The target is a bacterial phosphoribosyltransferase.

Target sequence: MDIERIKLFKDRKEAGIKLANILSKYKSQENILILALPRGGVPVAFEVAKSLKTTLDVFITRKLRFPDNPELAVGALAENGEIFLNKDLIDYCPDNYLEEETSFQKEEIKRRQILYRDGKGLPSFIGKDVILIDDGIATGATMIATIHALRASGIKKLIIALPVAPPGIVKELNKLADELVIIYTPSPFLAVGEHYQDFRQVSDDEVKEYLEEAKTIDQFHKEVRL

Starting nanobody, numbered sequentially along the chain: QVQLVESGGALVQPGGSLRLSCAASGFTSGSISFRWYRQAPGKEREWVAGIVVGSTYTKYEDSVKGRFTISRDDARNTVYLQMNSLKPEDTAVYYCAKAVVIVFFGNEIYWGQGTQVTVSS

In silico complex, binder last:
Amino acid sequence: MDIERIKLFKDRKEAGIKLANILSKYKSQENILILALPRGGVPVAFEVAKSLKTTLDVFITRKLRFPDNPELAVGALAENGEIFLNKDLIDYCPDNYLEEETSFQKEEIKRRQILYRDGKGLPSFIGKDVILIDDGIATGATMIATIHALRASGIKKLIIALPVAPPGIVKELNKLADELVIIYTPSPFLAVGEHYQDFRQVSDDEVKEYLEEAKTIDQFHKEVRL
Amino acid sequence: QVQLVESGGALVQPGGSLRLSCAASGFTSGSISFRWYRQAPGKEREWVAGIVVGSTYTKYEDSVKGRFTISRDDARNTVYLQMNSLKPEDTAVYYCAKAVVIVFFGNEIYWGQGTQVTVSS
């Protein structure tokens, strides 16, 4: 297998720049909100928001993990309080496990809300055209839960934008979104990180720095236009 | 190409034992569980046992608890059903199945062709 064909991006910055080029028709539109799935989606979404001169925020969704296989999602918990469960897996969980895992992930959501938003709540999404971004997806647990949470929040239009995803998920994502943008759908699909040369973990401090820089850039562009 | 191939079905006497095998191939990602189902003549297909992928967690239909054991060999990508203390009412075509997440809330089940188990004196 040719390793160079597997590595599709140098890093998340390159992926974000390429994604922004494809999304150029949305440049400078007032009703657009870029939402990133933290943490890995934030550097990608930052480059898109910067290029399109639009607002960047996060939407915090956490995987509810299976007890002895953390790679397997029994569900997902969105920061608006909605919980989504895979009924095929729930019956295998020990008594009280789901309650314990949900409580753990609620505390993690709360911690991230404080850190990323200085304790401020979710902004209103009513009537917004949302571009939802991650660095890639495999099975899409947190992405799907976020989509449902956003639809319940009164958004006008949903655009899903991803650097990489497996071909098998494209049809299902098209059913859920008003527009779907995926740069590459490699076959065979590997783990998301295997398609990046540099896929180091993104820290909480880095997320906060990206969000702060994006606010500064966004405010500058709005003032110059006025 | 996704494929499940069962083997091991046979004619056995009541009280006997039998081990079914299911070889899986062509699956890439999104697997949730392996399952065994059975269908007796004139009846609906019923769930028998399940095992979660990458896990030790199993579940059994009440009538087979303590008699049947589901297990897997990850290196061979194979699932087994060890059936002990077999009864005439266990006579059925046994199907291997695998549940896969295509979209998180849209699971899909893939089926094998089935293997016949007959328990008679």

Every structure, gain, loss and unchanged result described here is computed rather than measured.

The first step is Y57T + F105R, and the predicted effect is negative. Beforehand, Y57 in the binder's CDR2 lies against target F66, P67, D68, Y92 and P94, while F105 in CDR3 meets target F84, L85 and I144. The variant cannot be placed reliably. Both replacements remove a ring from a largely nonpolar patch, so either could be responsible. The starting sequence remains the working design.

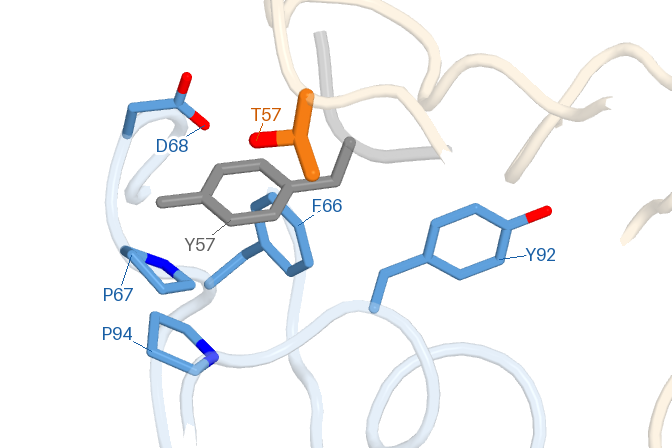
Y57T near target F66, P67, D68, Y92 and P94, with the old side chain gray, the new one orange and target residues blue. Only one of the repeated predictions is pictured each time, with dashes for its possible hydrogen bonds; the text follows the consensus of the predictions, so the two can differ.

With V101L, computed binding is essentially unchanged. This CDR3 valine only grazes target N86 and T139. Leucine rests against T139, but binder N107 loses its packing with target D88, possibly an even trade. Valine stays.

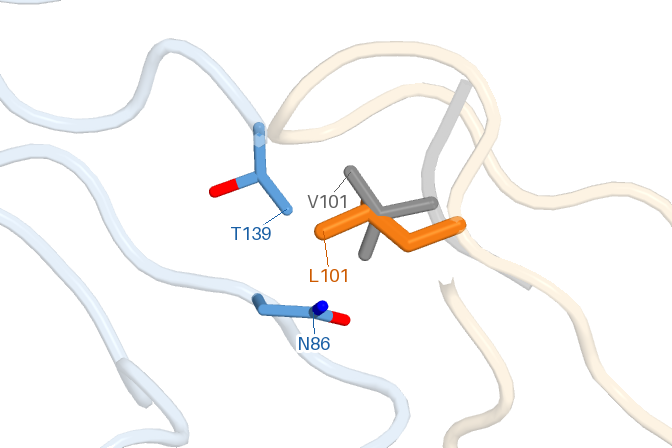
V101L beside target N86 and T139.

Next comes T56Y + V103K, and computed binding goes down sharply. Binder T56 in CDR2 normally hydrogen-bonds to target D68, and V103 in CDR3 sits against target I144, I169 and E172. No dependable model of the new complex emerges. A lysine charge may be poorly tolerated beside the isoleucines, even with E172 nearby, though the bulky tyrosine could also contribute. Neither is kept.

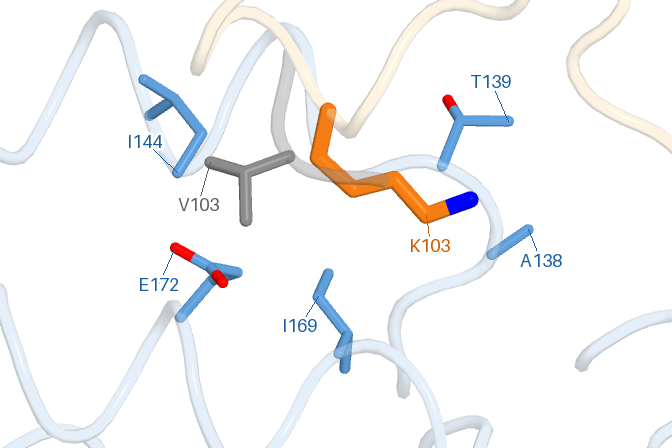
V103K among target T139, I144, I169 and E172.

For S55N + V103H, the predicted effect is strongly negative. In the working design, S55 of CDR2 touches target F66 and hydrogen-bonds to D68. The variant's position is again uncertain, and it is dropped. A second loss involving a larger, polar residue at 103 suggests a preference for compact hydrophobic side chains, although neither step isolates that position.

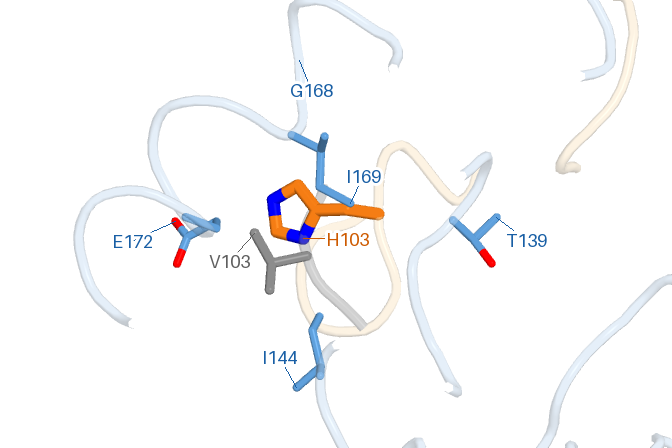
V103H with target I144, G168, I169 and E172.

K59H, made alone, sends computed binding far down. The CDR2 lysine lies along target D91 and Y92, whereas the histidine variant finds no convincing binding arrangement. Lysine's flexible chain plausibly suits the tyrosine ring, and its charge the nearby aspartate. Histidine is shorter and mostly neutral. K59 is retained.

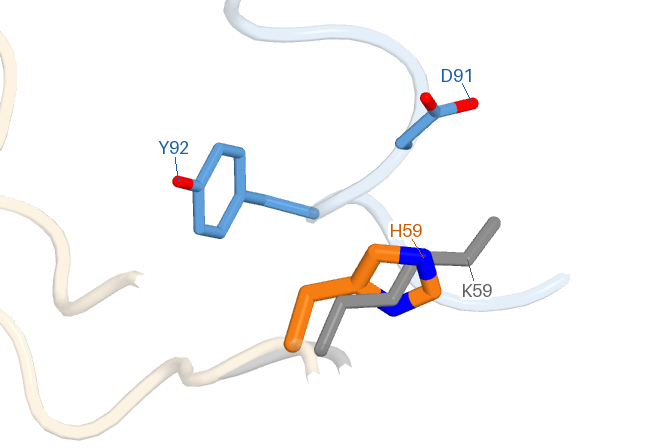
K59H next to target D91 and Y92.

The replacement S33V in CDR1 has a positive predicted effect. Serine scarcely reaches target Y92, but valine packs against it. The added nonpolar contact probably explains the gain, even though binder V103 loses its contact with target I144. S33V enters the working design.

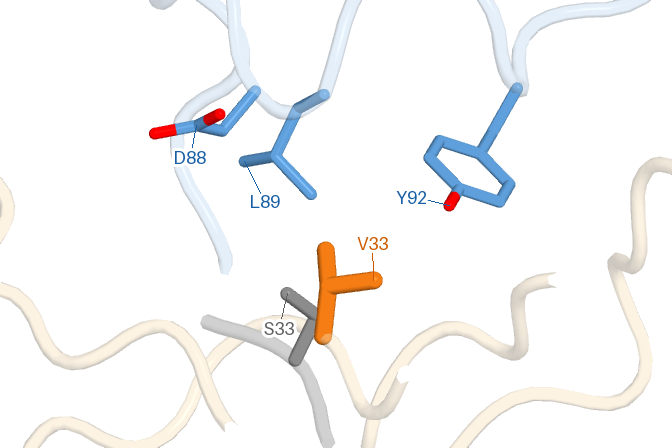
S33V facing target D88, L89 and Y92.

When V101E + F105L is introduced in CDR3, computed binding goes up. Glutamate turns a marginal contact with target N86 into a hydrogen bond, and leucine preserves the contact with target F84. Elsewhere, binder V103 regains target I144 and binder F104 picks up target A76. The new bond, a better seated loop, or both may account for the gain. The pair is carried forward.

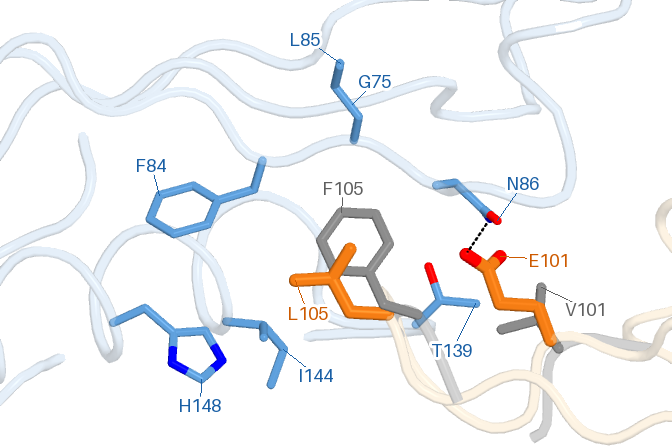
V101E + F105L near target F84, L85, N86, T139 and I144.

F104E + L105R has a large negative predicted effect. Binder F104 ordinarily nestles among target G75, A76, F84, A141 and I144, with a main-chain hydrogen bond to T139. In the variant, the loop leaves this hydrophobic pocket. E104 lies against target K175 and L176, close to the similarly charged E172, while R105 gives up target F84 and approaches the positive K175. Lost burial and charge repulsion are likely causes, and the pair is discarded.

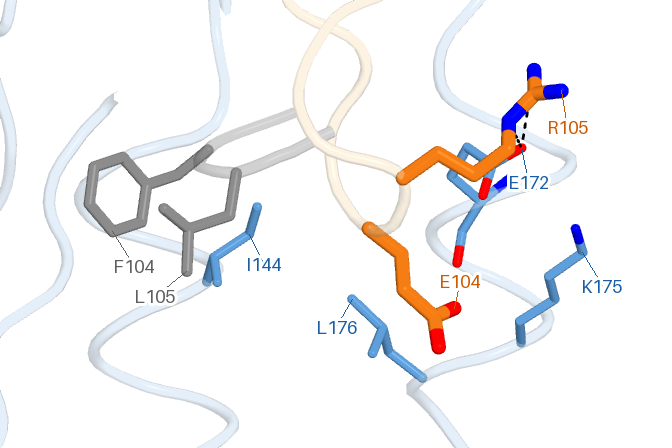
F104E + L105R, with the old binder overlaid on the new pose, near target I144, E172, K175 and L176.

After A99V + G106L, computed binding goes up. Both CDR3 positions gain contacts: valine presses against target D88, which alanine only brushes, and leucine reaches target E172, where glycine has no stable partner. Filling these spaces appears to outweigh a lost hydrogen bond from binder R35 to the backbone of target D88, though the contributions cannot be separated. Both join the working design.

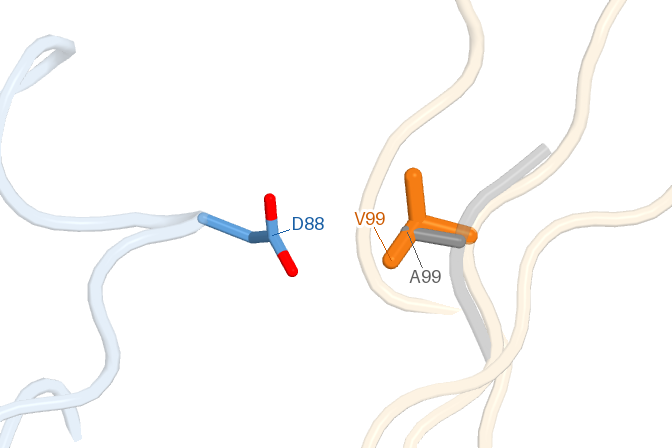
A99V beside target D88.

The predicted effect of V99L + L105D is negative. Leucine 99 still meets target D88, but aspartate 105 leaves target F84 for N86 and forms a hydrogen bond and a salt bridge with K87. Binder F104 trades target A76 and I144 for L85 and N86, and binder G54 loses its backbone bond to target N69. The new polar contacts may come at the price of a less well seated F104. Neither replacement is adopted.

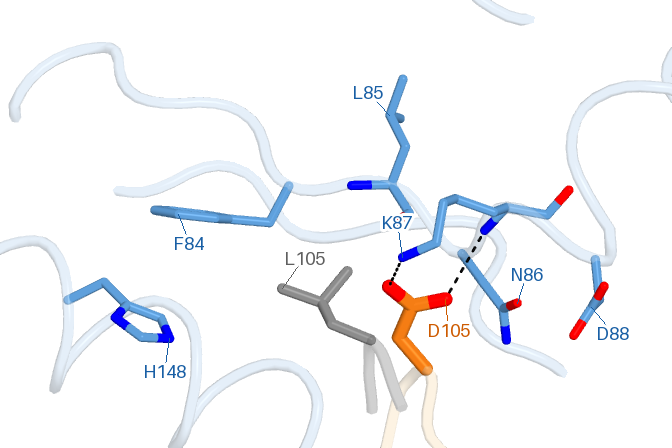
L105D with target F84, L85, N86 and K87.

T58Y + N107K brings computed binding down. Position 58 in CDR2 only skims target Y92 with either side chain. In CDR3, N107 hydrogen-bonds to target N86 and D88, whereas lysine packs against D88 and forms a salt bridge with it. Binder V99 also loses touch with that aspartate. Asparagine's short amide may fit here better than a long charged chain, although T58Y could share the cost. The working design stands.

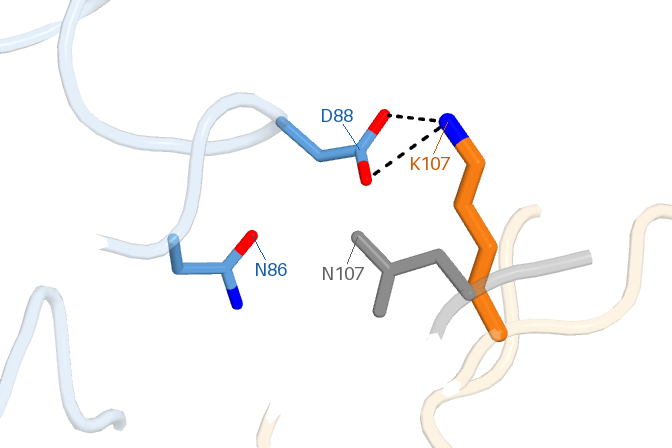
N107K near target N86 and D88.

For V33L + Y57M, the predicted effect is about neutral. Leucine 33 extends from target Y92 to D88 and L89, while binder V99 loses its D88 contact, perhaps offsetting the gain. Methionine 57 covers target F66, P67, D68 and P94 just as tyrosine does, suggesting that a ring is not essential there. The pair is not retained.

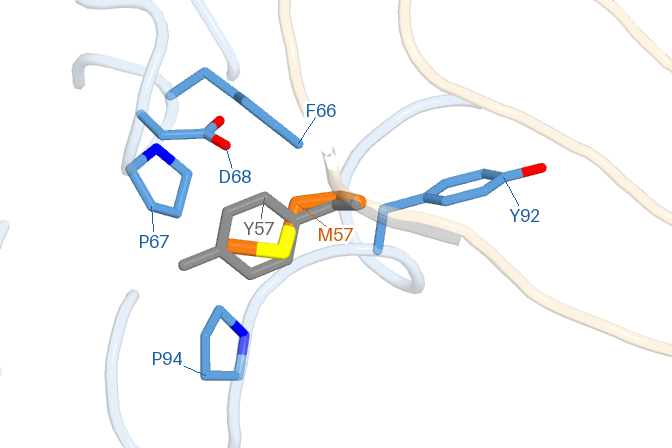
Y57M against target F66, P67, D68 and P94.

With V52M in CDR2, computed binding goes down steeply. Methionine touches the same target residues as valine: F66, L89 and Y92. However, binder V53 and G54 lose their backbone hydrogen bonds to target N69, and binder S55 parts from target F66. The longer side chain seems to push the neighboring turn out of place, and valine is kept.

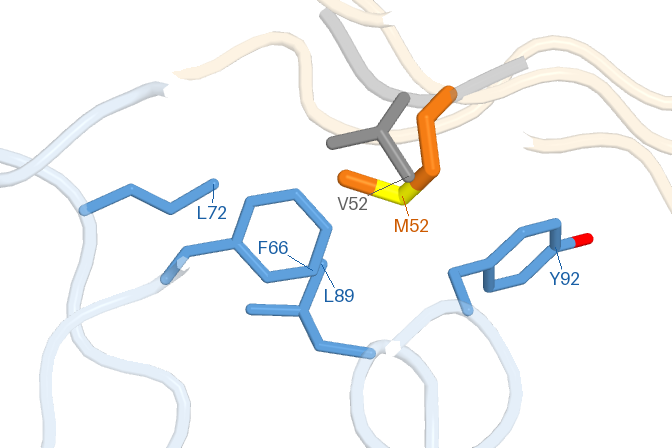
V52M among target F66, L72, L89 and Y92.

T56A leaves computed binding about level. Alanine gives up the side-chain hydrogen bond to target D68 but preserves the one made by the backbone. The bond from binder G54 to target N69 also disappears. The threonine hydroxyl apparently contributes little, but with no gain the working design keeps T56.

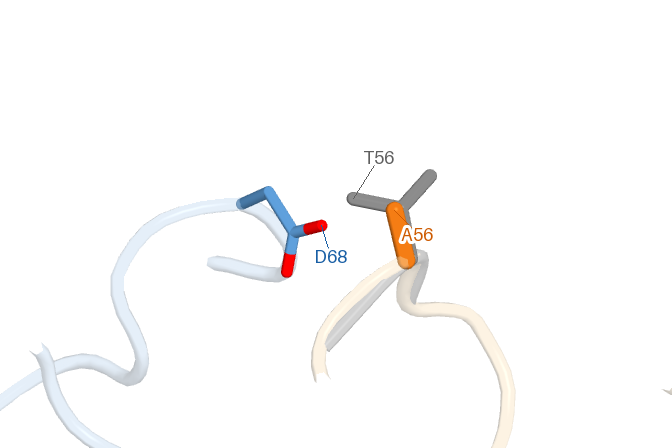
T56A beside target D68.

The step R35F + V99Y gives a strongly negative predicted effect. R35 in CDR1 forms a salt bridge with target D88, whereas phenylalanine merely grazes Y92. Tyrosine 99 still contacts target D88, but binder G54, S55 and T56 lose hydrogen bonds to target N69 and D68. Removing the charge pair, adding bulk, or both may shift the binder enough to loosen CDR2. The pair is set aside.

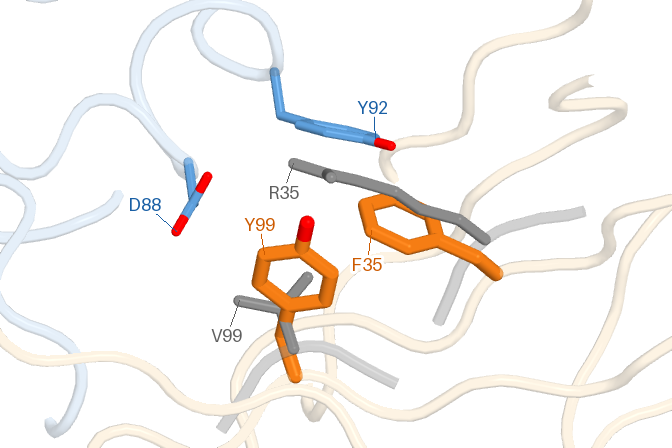
R35F + V99Y near target D88 and Y92.

G50L in CDR2 takes computed binding a long way down. Leucine packs against target Y92, which glycine hardly touches, and binder R35 and Y57 also gain contacts with that tyrosine. Meanwhile, binder V52 loses target L89, and Y57 loses target P67 and D68. A large side chain here probably displaces its neighbors from more useful contacts. Glycine remains.

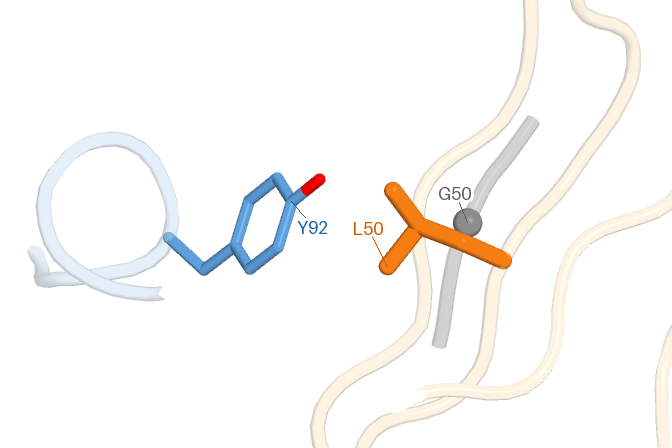
G50L next to target Y92.

For V52I + F104I, the predicted effect is negative and large. Isoleucine 52 keeps target F66 and Y92 but loses L89, and the bond from binder G54 to target N69 breaks. Isoleucine 104 stays in its pocket, yet loses target A76 and F84 and the main-chain bond to T139. Both replacements are hydrophobic, so shape probably matters at one or both sites. Neither is kept.

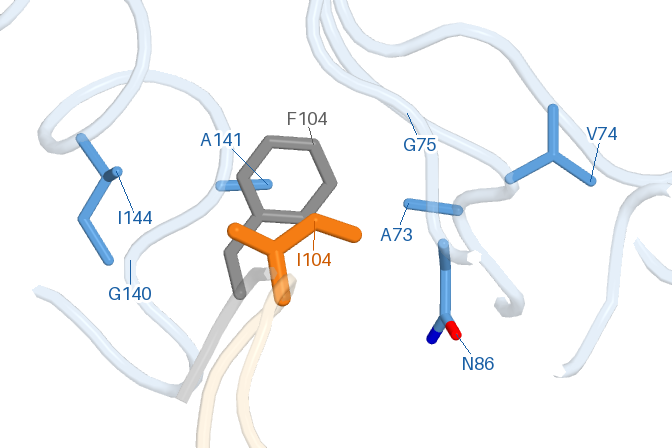
F104I among target A73, G75, A141 and I144.

The best design overall carries S33V + A99V + V101E + F105L + G106L. Its interface is modelled with confidence, and its computed binding is far above that of the starting nanobody.

Final sequence: QVQLVESGGALVQPGGSLRLSCAASGFTSGSIVFRWYRQAPGKEREWVAGIVVGSTYTKYEDSVKGRFTISRDDARNTVYLQMNSLKPEDTAVYYCAKVVEIVFLLNEIYWGQGTQVTVSS

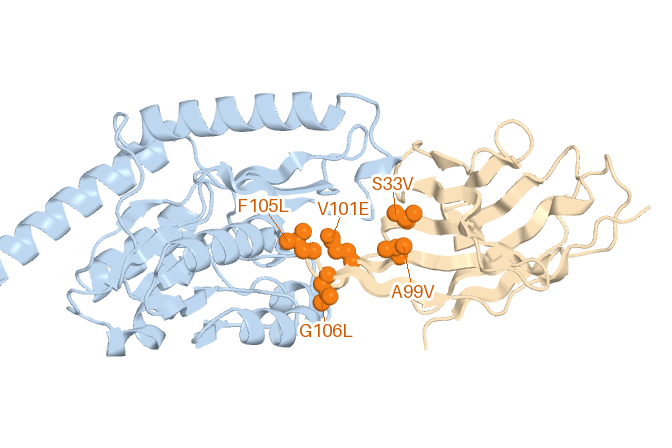
The final complex, with the target pale blue, the binder pale orange and side chains that differ from the start as orange spheres.

The predictions favor a binder that covers two largely nonpolar patches on this target. In CDR3, that means phenylalanine at 104 in the pocket around target G75, F84, A141 and I144, a compact hydrophobic residue at 103, and leucines at 105 and 106. Around target F66, L89 and Y92, it means valine at 52, an aliphatic residue at 33, a sizeable side chain such as tyrosine or methionine at 57, and lysine at 59. Polar contacts complete the favored interface: binder R35 pairs with target D88 beside a modest valine at 99, binder E101 and N107 hydrogen-bond to target N86, and the CDR2 backbone bonds to target D68 and N69.

The predictions argue against extra bulk at binder positions 50 and 52 and, on the evidence of paired replacements, against charges at 103 to 105 or the loss of R35. A new contact is expected to help most when it leaves the CDR2 turn and F104 in place.